The binder covers a surface of a YCII-related domain-containing protein from Ophiocordyceps australis that is made up of a helical stretch, the strands beside it and a nearby loop. It is a 64-residue minibinder with two helices, a connecting loop and a C-terminal tail.

Target sequence: MASSIAKKYDFIVLVPDKPNAQAKRLQVRPLHMQKLTPKVESGTWKLGGAILNELPKDDNPNGFNFAGSALICVAENKDQVIQQLRDDVYATEGVWDVDNAQIYPFICATR

Starting binder sequence: QSAKELIKDVYENDLAWIDENAEEIAKDPKGYTAEELEKQAEKAYEGQLRLVEKNGGRPLFLYD

Predicted structure:
Amino acid sequence: MASSIAKKYDFIVLVPDKPNAQAKRLQVRPLHMQKLTPKVESGTWKLGGAILNELPKDDNPNGFNFAGSALICVAENKDQVIQQLRDDVYATEGVWDVDNAQIYPFICATR
Amino acid sequence: QSAKELIKDVYENDLAWIDENAEEIAKDPKGYTAEELEKQAEKAYEGQLRLVEKNGGRPLFLYD
Repeated sequence: MASSIAKKYDFIVLVPDKPNAQAKRLQVRPLHMQKLTPKVESGTWKLGGAILNELPKDDNPNGFNFAGSALICVAENKDQVIQQLRDDVYATEGVWDVDNAQIYPFICATR
Repeated sequence: QSAKELIKDVYENDLAWIDENAEEIAKDPKGYTAEELEKQAEKAYEGQLRLVEKNGGRPLFLYD
């Protein structure tokens, strides 16, 4: 485990979806969700969910107007956060626009 | 609605989407098959059940 002794920080992340990404997002969502489980279990991703362009009409995500994702990611630095995003199926399948992600160190006052 | 019911509802919605879009999924020779996506949806469902137990009954990332 490289970095097991290195200091890690929380980063708040807003990563937009690429234009017209909704069908691909829904298609690969099962892989995204399956693969994020161990990241959450290890503490690498602490919090997250979908960003929407408008309020949802019902509770069925298949009809959500997705704008992107929001996450709290744990890493030593911003470059590692970017790599975590680029490794995700949403990035490799063209859902996330990682180049335009907003990433800031984050000090969480409550949980 | 309990967190476990929400997790199951989302899983069923994922399966319904895959079924409704199976022909479009099949058109992408470089993409995943519907069968592979359904298997991953089931694994995601099982993972969400573990996460909710560890997170005091609150789902994590459920709608992402």

Every structure and outcome here is computed, and none is measured. Each step makes one or two substitutions in the template, the best design so far, and these are carried forward only if the variant ranks higher.

Step 1. Binder Lys30 sits in the loop between the helices. What does K30S do?

Result: The variant ranks higher and becomes the template. Lysine has no stable partner, and serine only grazes target Lys24, Gln27 and Glu93. Nearby, binder Asp28 comes against target Gln27 and close to Glu93, while binder Leu37 shifts from target Gln27 to Leu31. The benefit may come from the way the loop settles around a smaller residue.

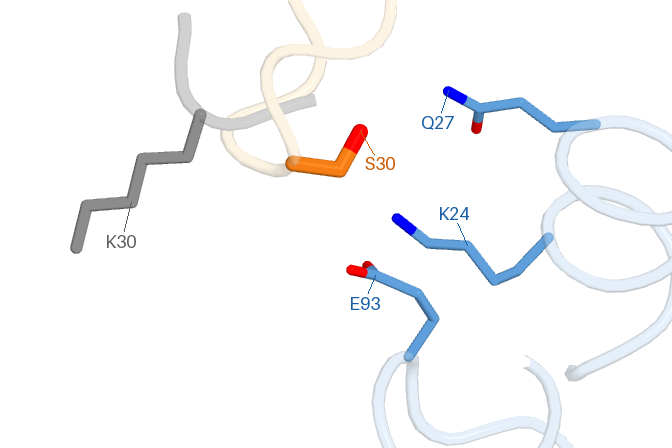
K30S beside target Lys24, Gln27 and Glu93, with the old side chain gray, the new one orange and target residues blue. Here and below, any dashes link polar atoms that lie close in one sampled model; a bond that most other predictions lack is treated as absent in the text.

Step 2. How does W17V/Q40I, one substitution in each binder helix, compare with the template?

Result: It ranks far lower. In the template, Trp17 lies against target Ala23, Leu26, Gln27 and Asn62, and Gln40 against target Pro30, Leu31 and Gln34. The variant cannot be placed reliably, so its contacts are unknown. Losing the broad indole ring could matter, as could adding two β-branched residues to helices.

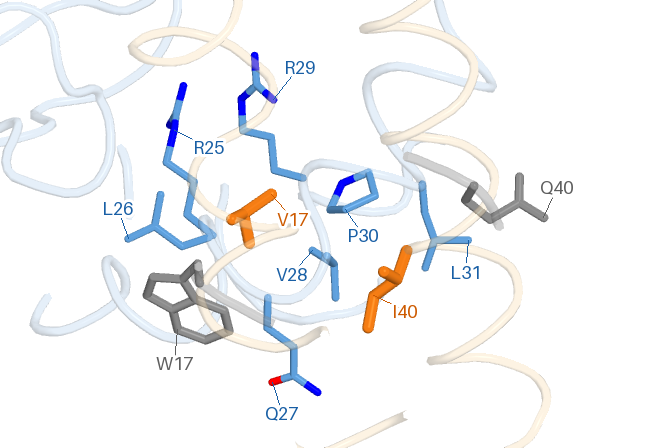
W17V/Q40I laid onto the template's pose, with target residues Arg25 through Leu31.

Step 3. What happens with Q40A alone, in the binder's second helix?

Result: The modelled interface improves, and Ala40 is kept. Alanine meets the same target residues as glutamine: Pro30, Leu31 and Gln34. Binder Asp14 also gains contact with target Pro30, and binder Tyr32 with target Val89. A small, helix-favoring side chain seems sufficient here and may let the helices fit together more easily.

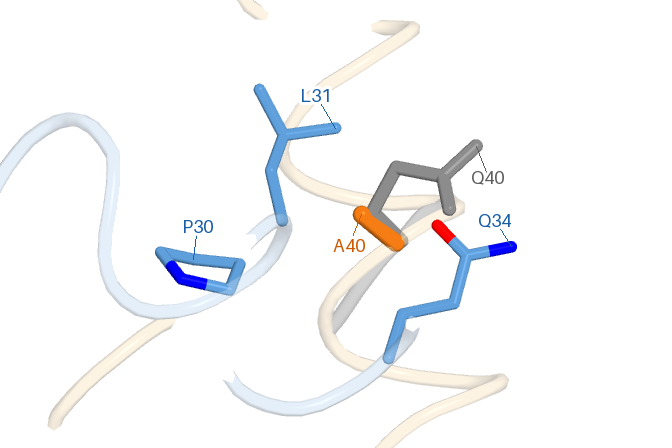
Q40A with target Pro30, Leu31 and Gln34.

Step 4. N13A/D64S alters the binder's first helix and the tip of its tail. How does it fare?

Result: The ranking is essentially unchanged, and the template stays. Ala13 keeps the backbone hydrogen bond to target Asn62 and adds contact with Pro61. Ser64 gives up aspartate's salt bridge to target Arg25 and its bond to Tyr90, but still hydrogen-bonds with Arg25, His32 and Ser69. New links may compensate: a salt bridge from binder Lys54 to target Glu41, and a backbone bond from binder Leu60 to target Gly48.

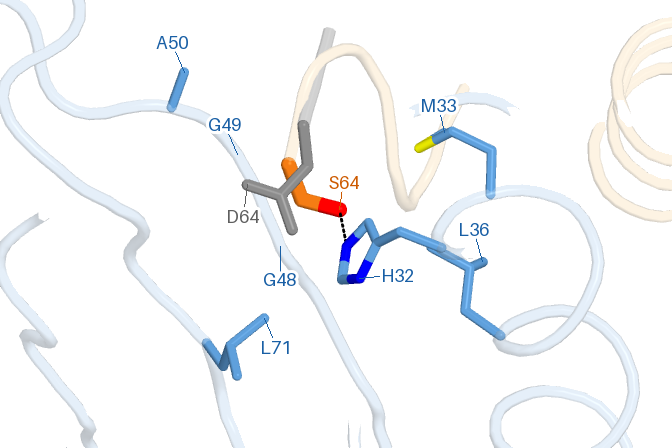
D64S with target residues including His32, Gly48 and Gly49.

Step 5. What follows from A41Y/D64E, in the second helix and the tail?

Result: A large predicted loss. Glu64 retains aspartate's polar contacts and also reaches target Leu36 and the Gly49 backbone. Tyr41 keeps alanine's contact with target Pro30, adding Met33 and a hydrogen bond to Arg29. Yet binder Asp14 loses target Pro30, and binder Phe61 loses target Leu71. The added bulk may disturb the surrounding fit, though neither substitution can be singled out.

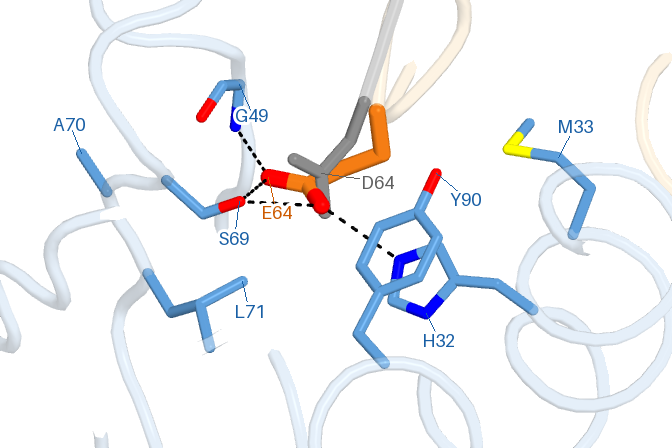
D64E with target residues including His32, Gly49, Ser69 and Tyr90.

Step 6. W17F exchanges one aromatic residue for another in the first helix. Where does it rank?

Result: About level with the template, so Trp17 stays. Phenylalanine still rests on target Leu26 and Gln27 but misses Ala23 and Asn62, and binder Asn13 loses its backbone bond to target Asn62. This suggests that a smaller ring supplies the packing that matters most here.

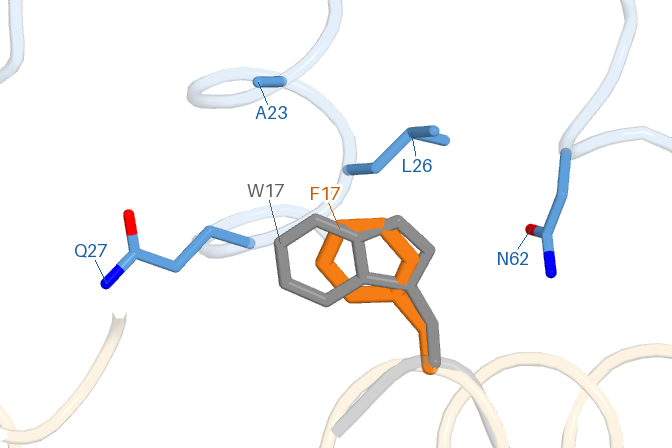
W17F with target Ala23, Leu26, Gln27 and Asn62.

Step 7. What is the effect of Q48E, which adds a negative charge to the second helix?

Result: The modelled interface deteriorates. Gln48 lies against target Met33, whereas glutamate only brushes Met33 and Thr37. Binder Phe61 also loses contact with target Trp45 and Lys46. A carboxylate is costlier to remove from water than an amide, which may make it a poorer neighbor for methionine.

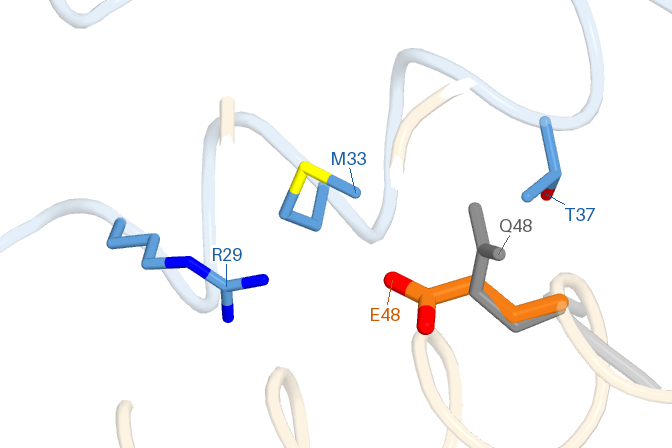
Q48E with target Arg29, Met33 and Thr37.

Step 8. How does the design respond to Y32E in the connecting loop?

Result: It ranks lower. Tyr32 spans target Leu31, Val89 and Glu93. Glutamate keeps only the Leu31 packing and puts its negative charge near that of Glu93. Reduced coverage and repulsion are both plausible causes.

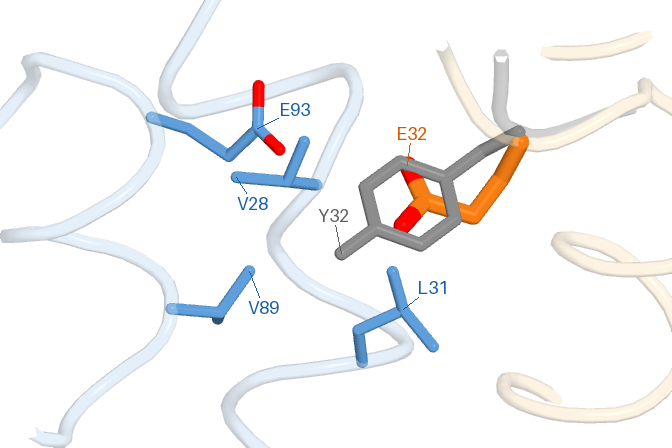
Y32E with target Val28, Leu31, Val89 and Glu93.

Step 9. A40I/D64A enlarges a second-helix residue and shortens the tail's end residue. What comes of it?

Result: The variant ranks far lower. Ile40 touches the same target residues as alanine. Ala64 keeps backbone bonding but loses the salt bridge to target Arg25 and the bonds to His32 and Tyr90. Binder Tyr32 also parts from target Val89 and Glu93. Lost polar contacts at the tail, crowding at binder position 40, or both could be responsible.

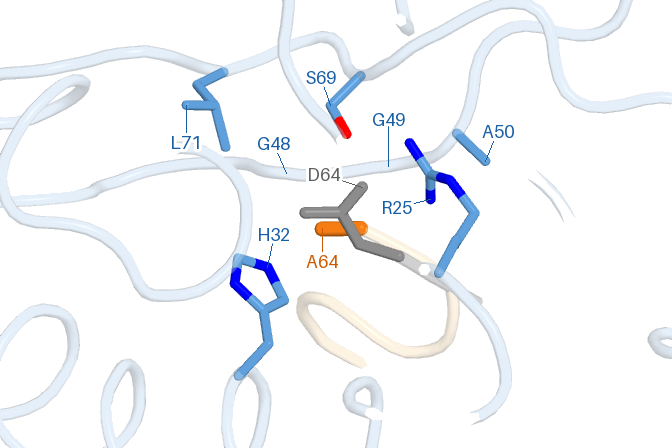
D64A with target residues including Arg25, His32, Gly49 and Ser69.

Step 10. What does A41I/L62I, in the second helix and the tail, do to the ranking?

Result: It drops sharply. Ile41 touches target Pro30, as alanine does, but Ile62 lacks leucine's backbone hydrogen bond to target Arg29 and only skims Met33. Binder Asp14 and Ile25 lose their packing on target Pro30 and Gln27, respectively. Branching near the backbone might shift the helix or the tail, but the two effects are not separated.

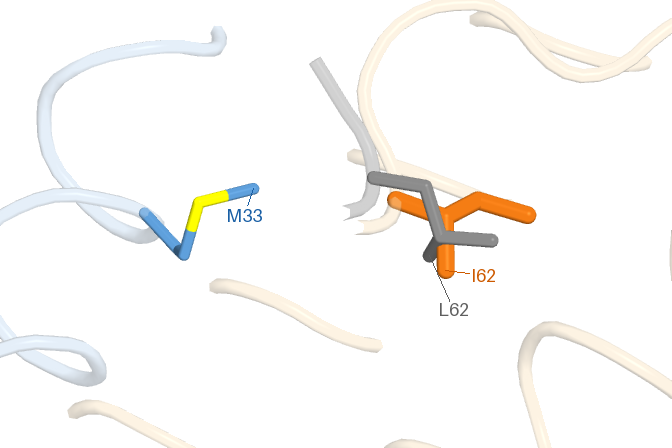
L62I with target Met33.

Step 11. Both substitutions in D28F/Y32N fall in the connecting loop. How does the pair do?

Result: The predicted loss is large. Phe28 keeps contact with target Gln27, adds Val28 and removes the like charge near Glu93, but forfeits aspartate's salt bridge to Lys24. Asn32 retains target Leu31 while losing Val89 and Glu93. The new hydrophobic contact apparently cannot make up for what the pair removes.

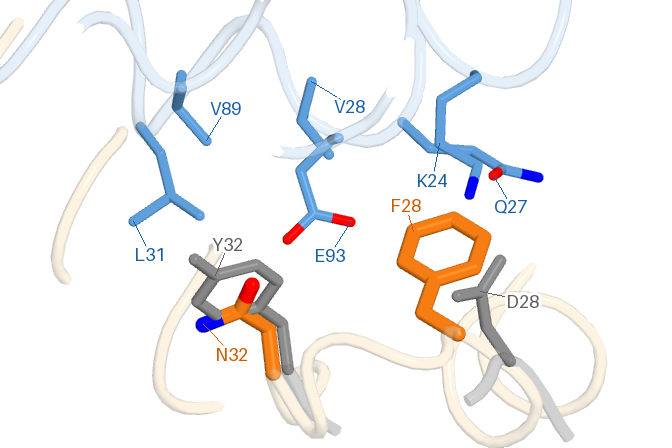
D28F/Y32N with target Lys24, Gln27, Val28, Leu31, Val89 and Glu93.

Step 12. What happens when L62W puts an indole ring in the tail?

Result: The modelled interface deteriorates greatly. The backbone bond to target Arg29 disappears, and tryptophan makes only glancing contact with target Met33 and Gly48. That bond is also lost in step 4 at no net cost, so it is unlikely to be the whole explanation. Leucine's shape may suit the tail's conformation in a way the contacts do not reveal.

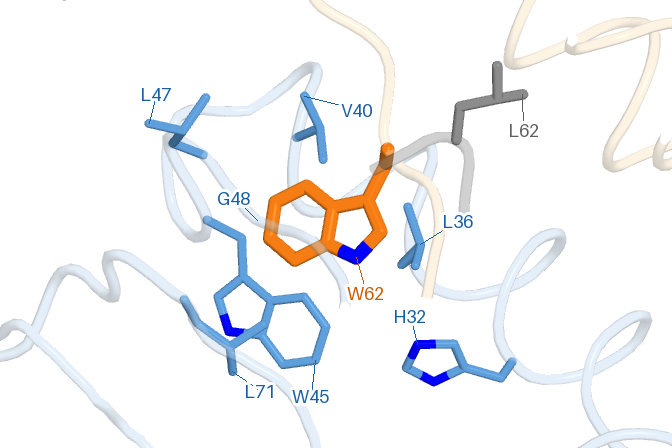
L62W with target residues including Leu36, Val40, Trp45 and Gly48.

Step 13. How does I25N/L60Y, in the first helix and the tail, compare?

Result: It ranks far below the template. Asn25 keeps isoleucine's contact with target Gln27 and adds a hydrogen bond to it. Tyr60 settles on target Val40, which leucine hardly reaches. Elsewhere, binder Asp14 loses target Pro30. These contacts do not readily explain so large a loss.

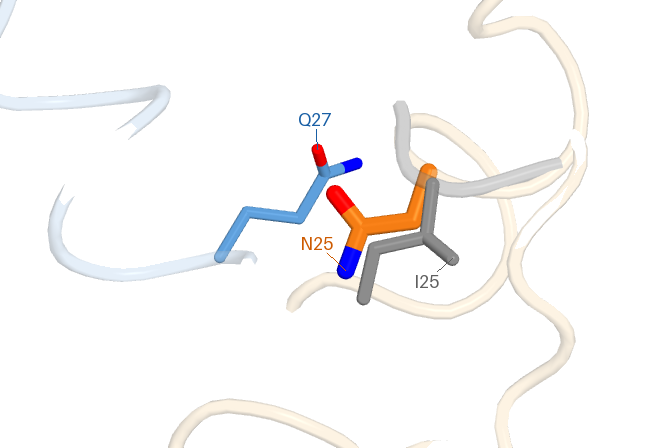
I25N with target Gln27.

Step 14. A22L/L51I changes a nonpolar residue in each helix. What is the outcome?

Result: A predicted gain, and both substitutions enter the template. Neither alanine nor leucine at binder position 22 has a lasting target contact. Ile51 keeps leucine's contact with target Val40 but loses Thr37. The contacts do not explain the gain; better packing within the binder is possible, and either substitution could be responsible.

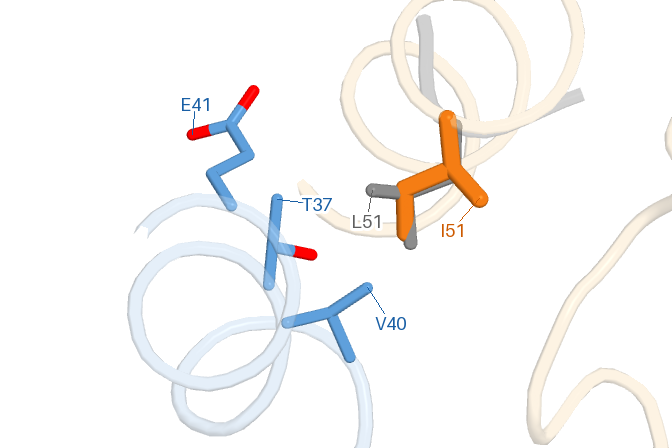
L51I with target Thr37, Val40 and Glu41.

Step 15. What does D64T do on its own at the tip of the tail?

Result: The design ranks lower. Threonine makes backbone bonds to target Arg25 and Ser69 and still touches His32, but loses the Arg25 salt bridge and the hydrogen bonds to His32 and Tyr90. Aspartate seems better matched to this polar site. The serine of step 4 keeps the His32 bond, which may help explain why that variant holds level.

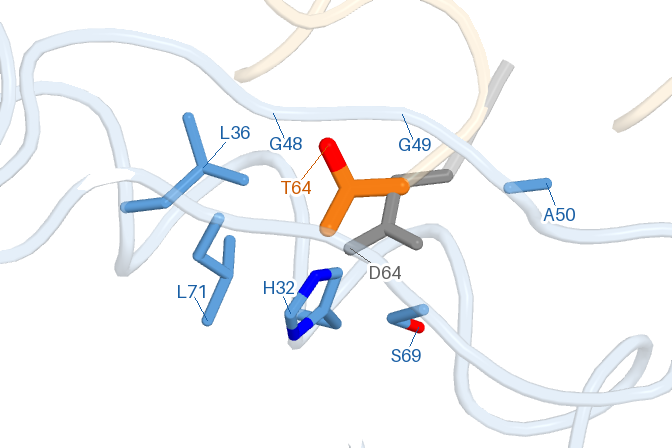
D64T with target residues including His32, Gly49 and Ser69.

Step 16. D28E lengthens an acidic loop residue by one methylene group. How does it rank?

Result: Lower than the template. Glutamate preserves the salt bridge to target Lys24 and the contact with Gln27, and no longer sits close to target Glu93. Nothing in these contacts accounts for the loss, although a more flexible side chain may cost more to hold in place.

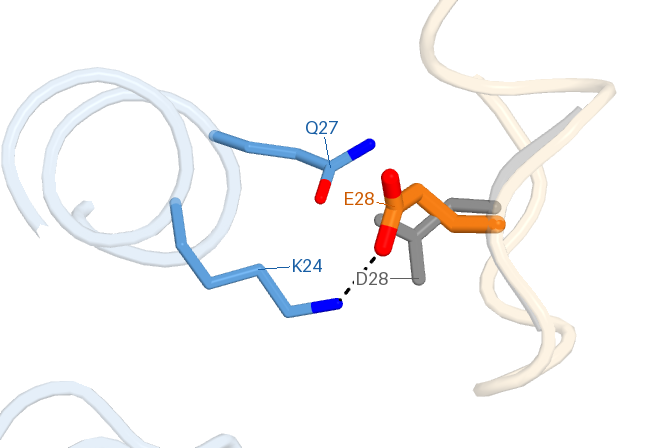
D28E with target Lys24 and Gln27.

Step 17. What is the effect of K43T/Y63V, in the second helix and the tail?

Result: The modelled interface deteriorates sharply. Thr43 meets target Gln34, as lysine does. Val63 keeps target Pro61 but loses tyrosine's contact with Phe64. It forms a backbone bond to target Ala50, while those from binder Phe61 to target Gly48 and binder Leu62 to target Arg29 vanish. This suggests a rearranged tail, though threonine's weaker helix preference may contribute.

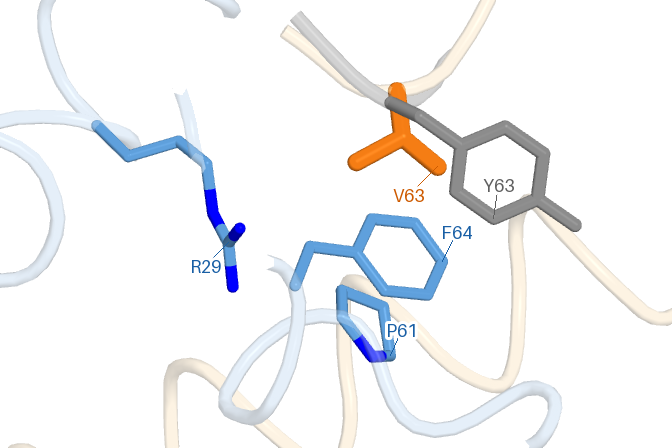
Y63V with target Arg29, Pro61 and Phe64.

Step 18. How does I18K, a positive charge in the first helix, fare?

Result: It brings a large predicted loss. Ile18 has only marginal contact with target Pro30, yet the lysine variant has no dependable placement on the target. Isoleucine may support the binder's own core, where a charge would be disruptive.

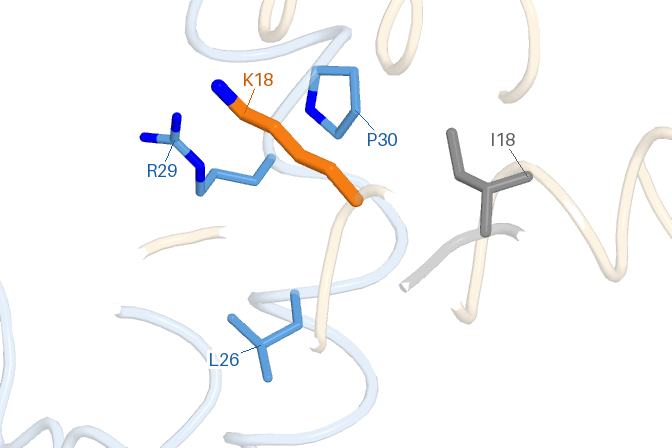
I18K laid onto the template's pose, with target Leu26, Arg29 and Pro30.

The best design is the template from step 14, which carries A22L/K30S/Q40A/L51I. It ranks far higher than the starting binder, and its interface is predicted with confidence.

Final binder sequence: QSAKELIKDVYENDLAWIDENLEEIAKDPSGYTAEELEKAAEKAYEGQLRIVEKNGGRPLFLYD

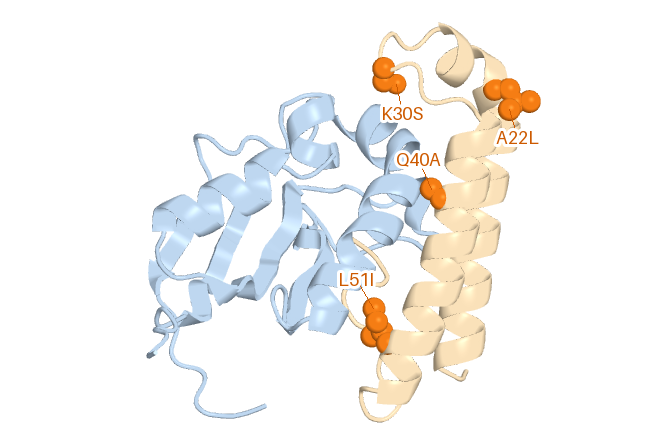
The final complex, with the target pale blue, the binder pale orange and the side chains changed by A22L/K30S/Q40A/L51I as orange spheres.

The predictions favor a binder whose tail fits closely along the target's strands. Binder Phe61, never varied here, sits among target Leu36, Val40, Trp45, Leu47 and Leu71 and pairs with the Gly48 backbone. It is best followed by leucine at position 62, an aromatic residue at 63 facing target Pro61 and Phe64, and aspartate at 64 for target Arg25, His32, Ser69 and Tyr90. The case for position 63 rests on a paired substitution.

Along the target's helical stretch, the predictions favor an aromatic ring at binder position 17, isoleucine at 18, alanine at 40 and neutral glutamine at 48. Binder position 41 probably also suits a small residue, and Leu22 and Ile51 are supported as a pair. The connecting loop does best with Asp28 facing target Lys24, serine at 30, and Tyr32 lying across target Leu31 and Glu93.

The substitutions to avoid are lysine at binder position 18, glutamate at 28, 32 or 48, tryptophan at 62 and threonine at 64. Isoleucine at 40, 41 or 62 and tyrosine at 41 are suspect, though tried only in pairs. Extra contacts are a poor guide on this surface, since several variants that add them rank far lower.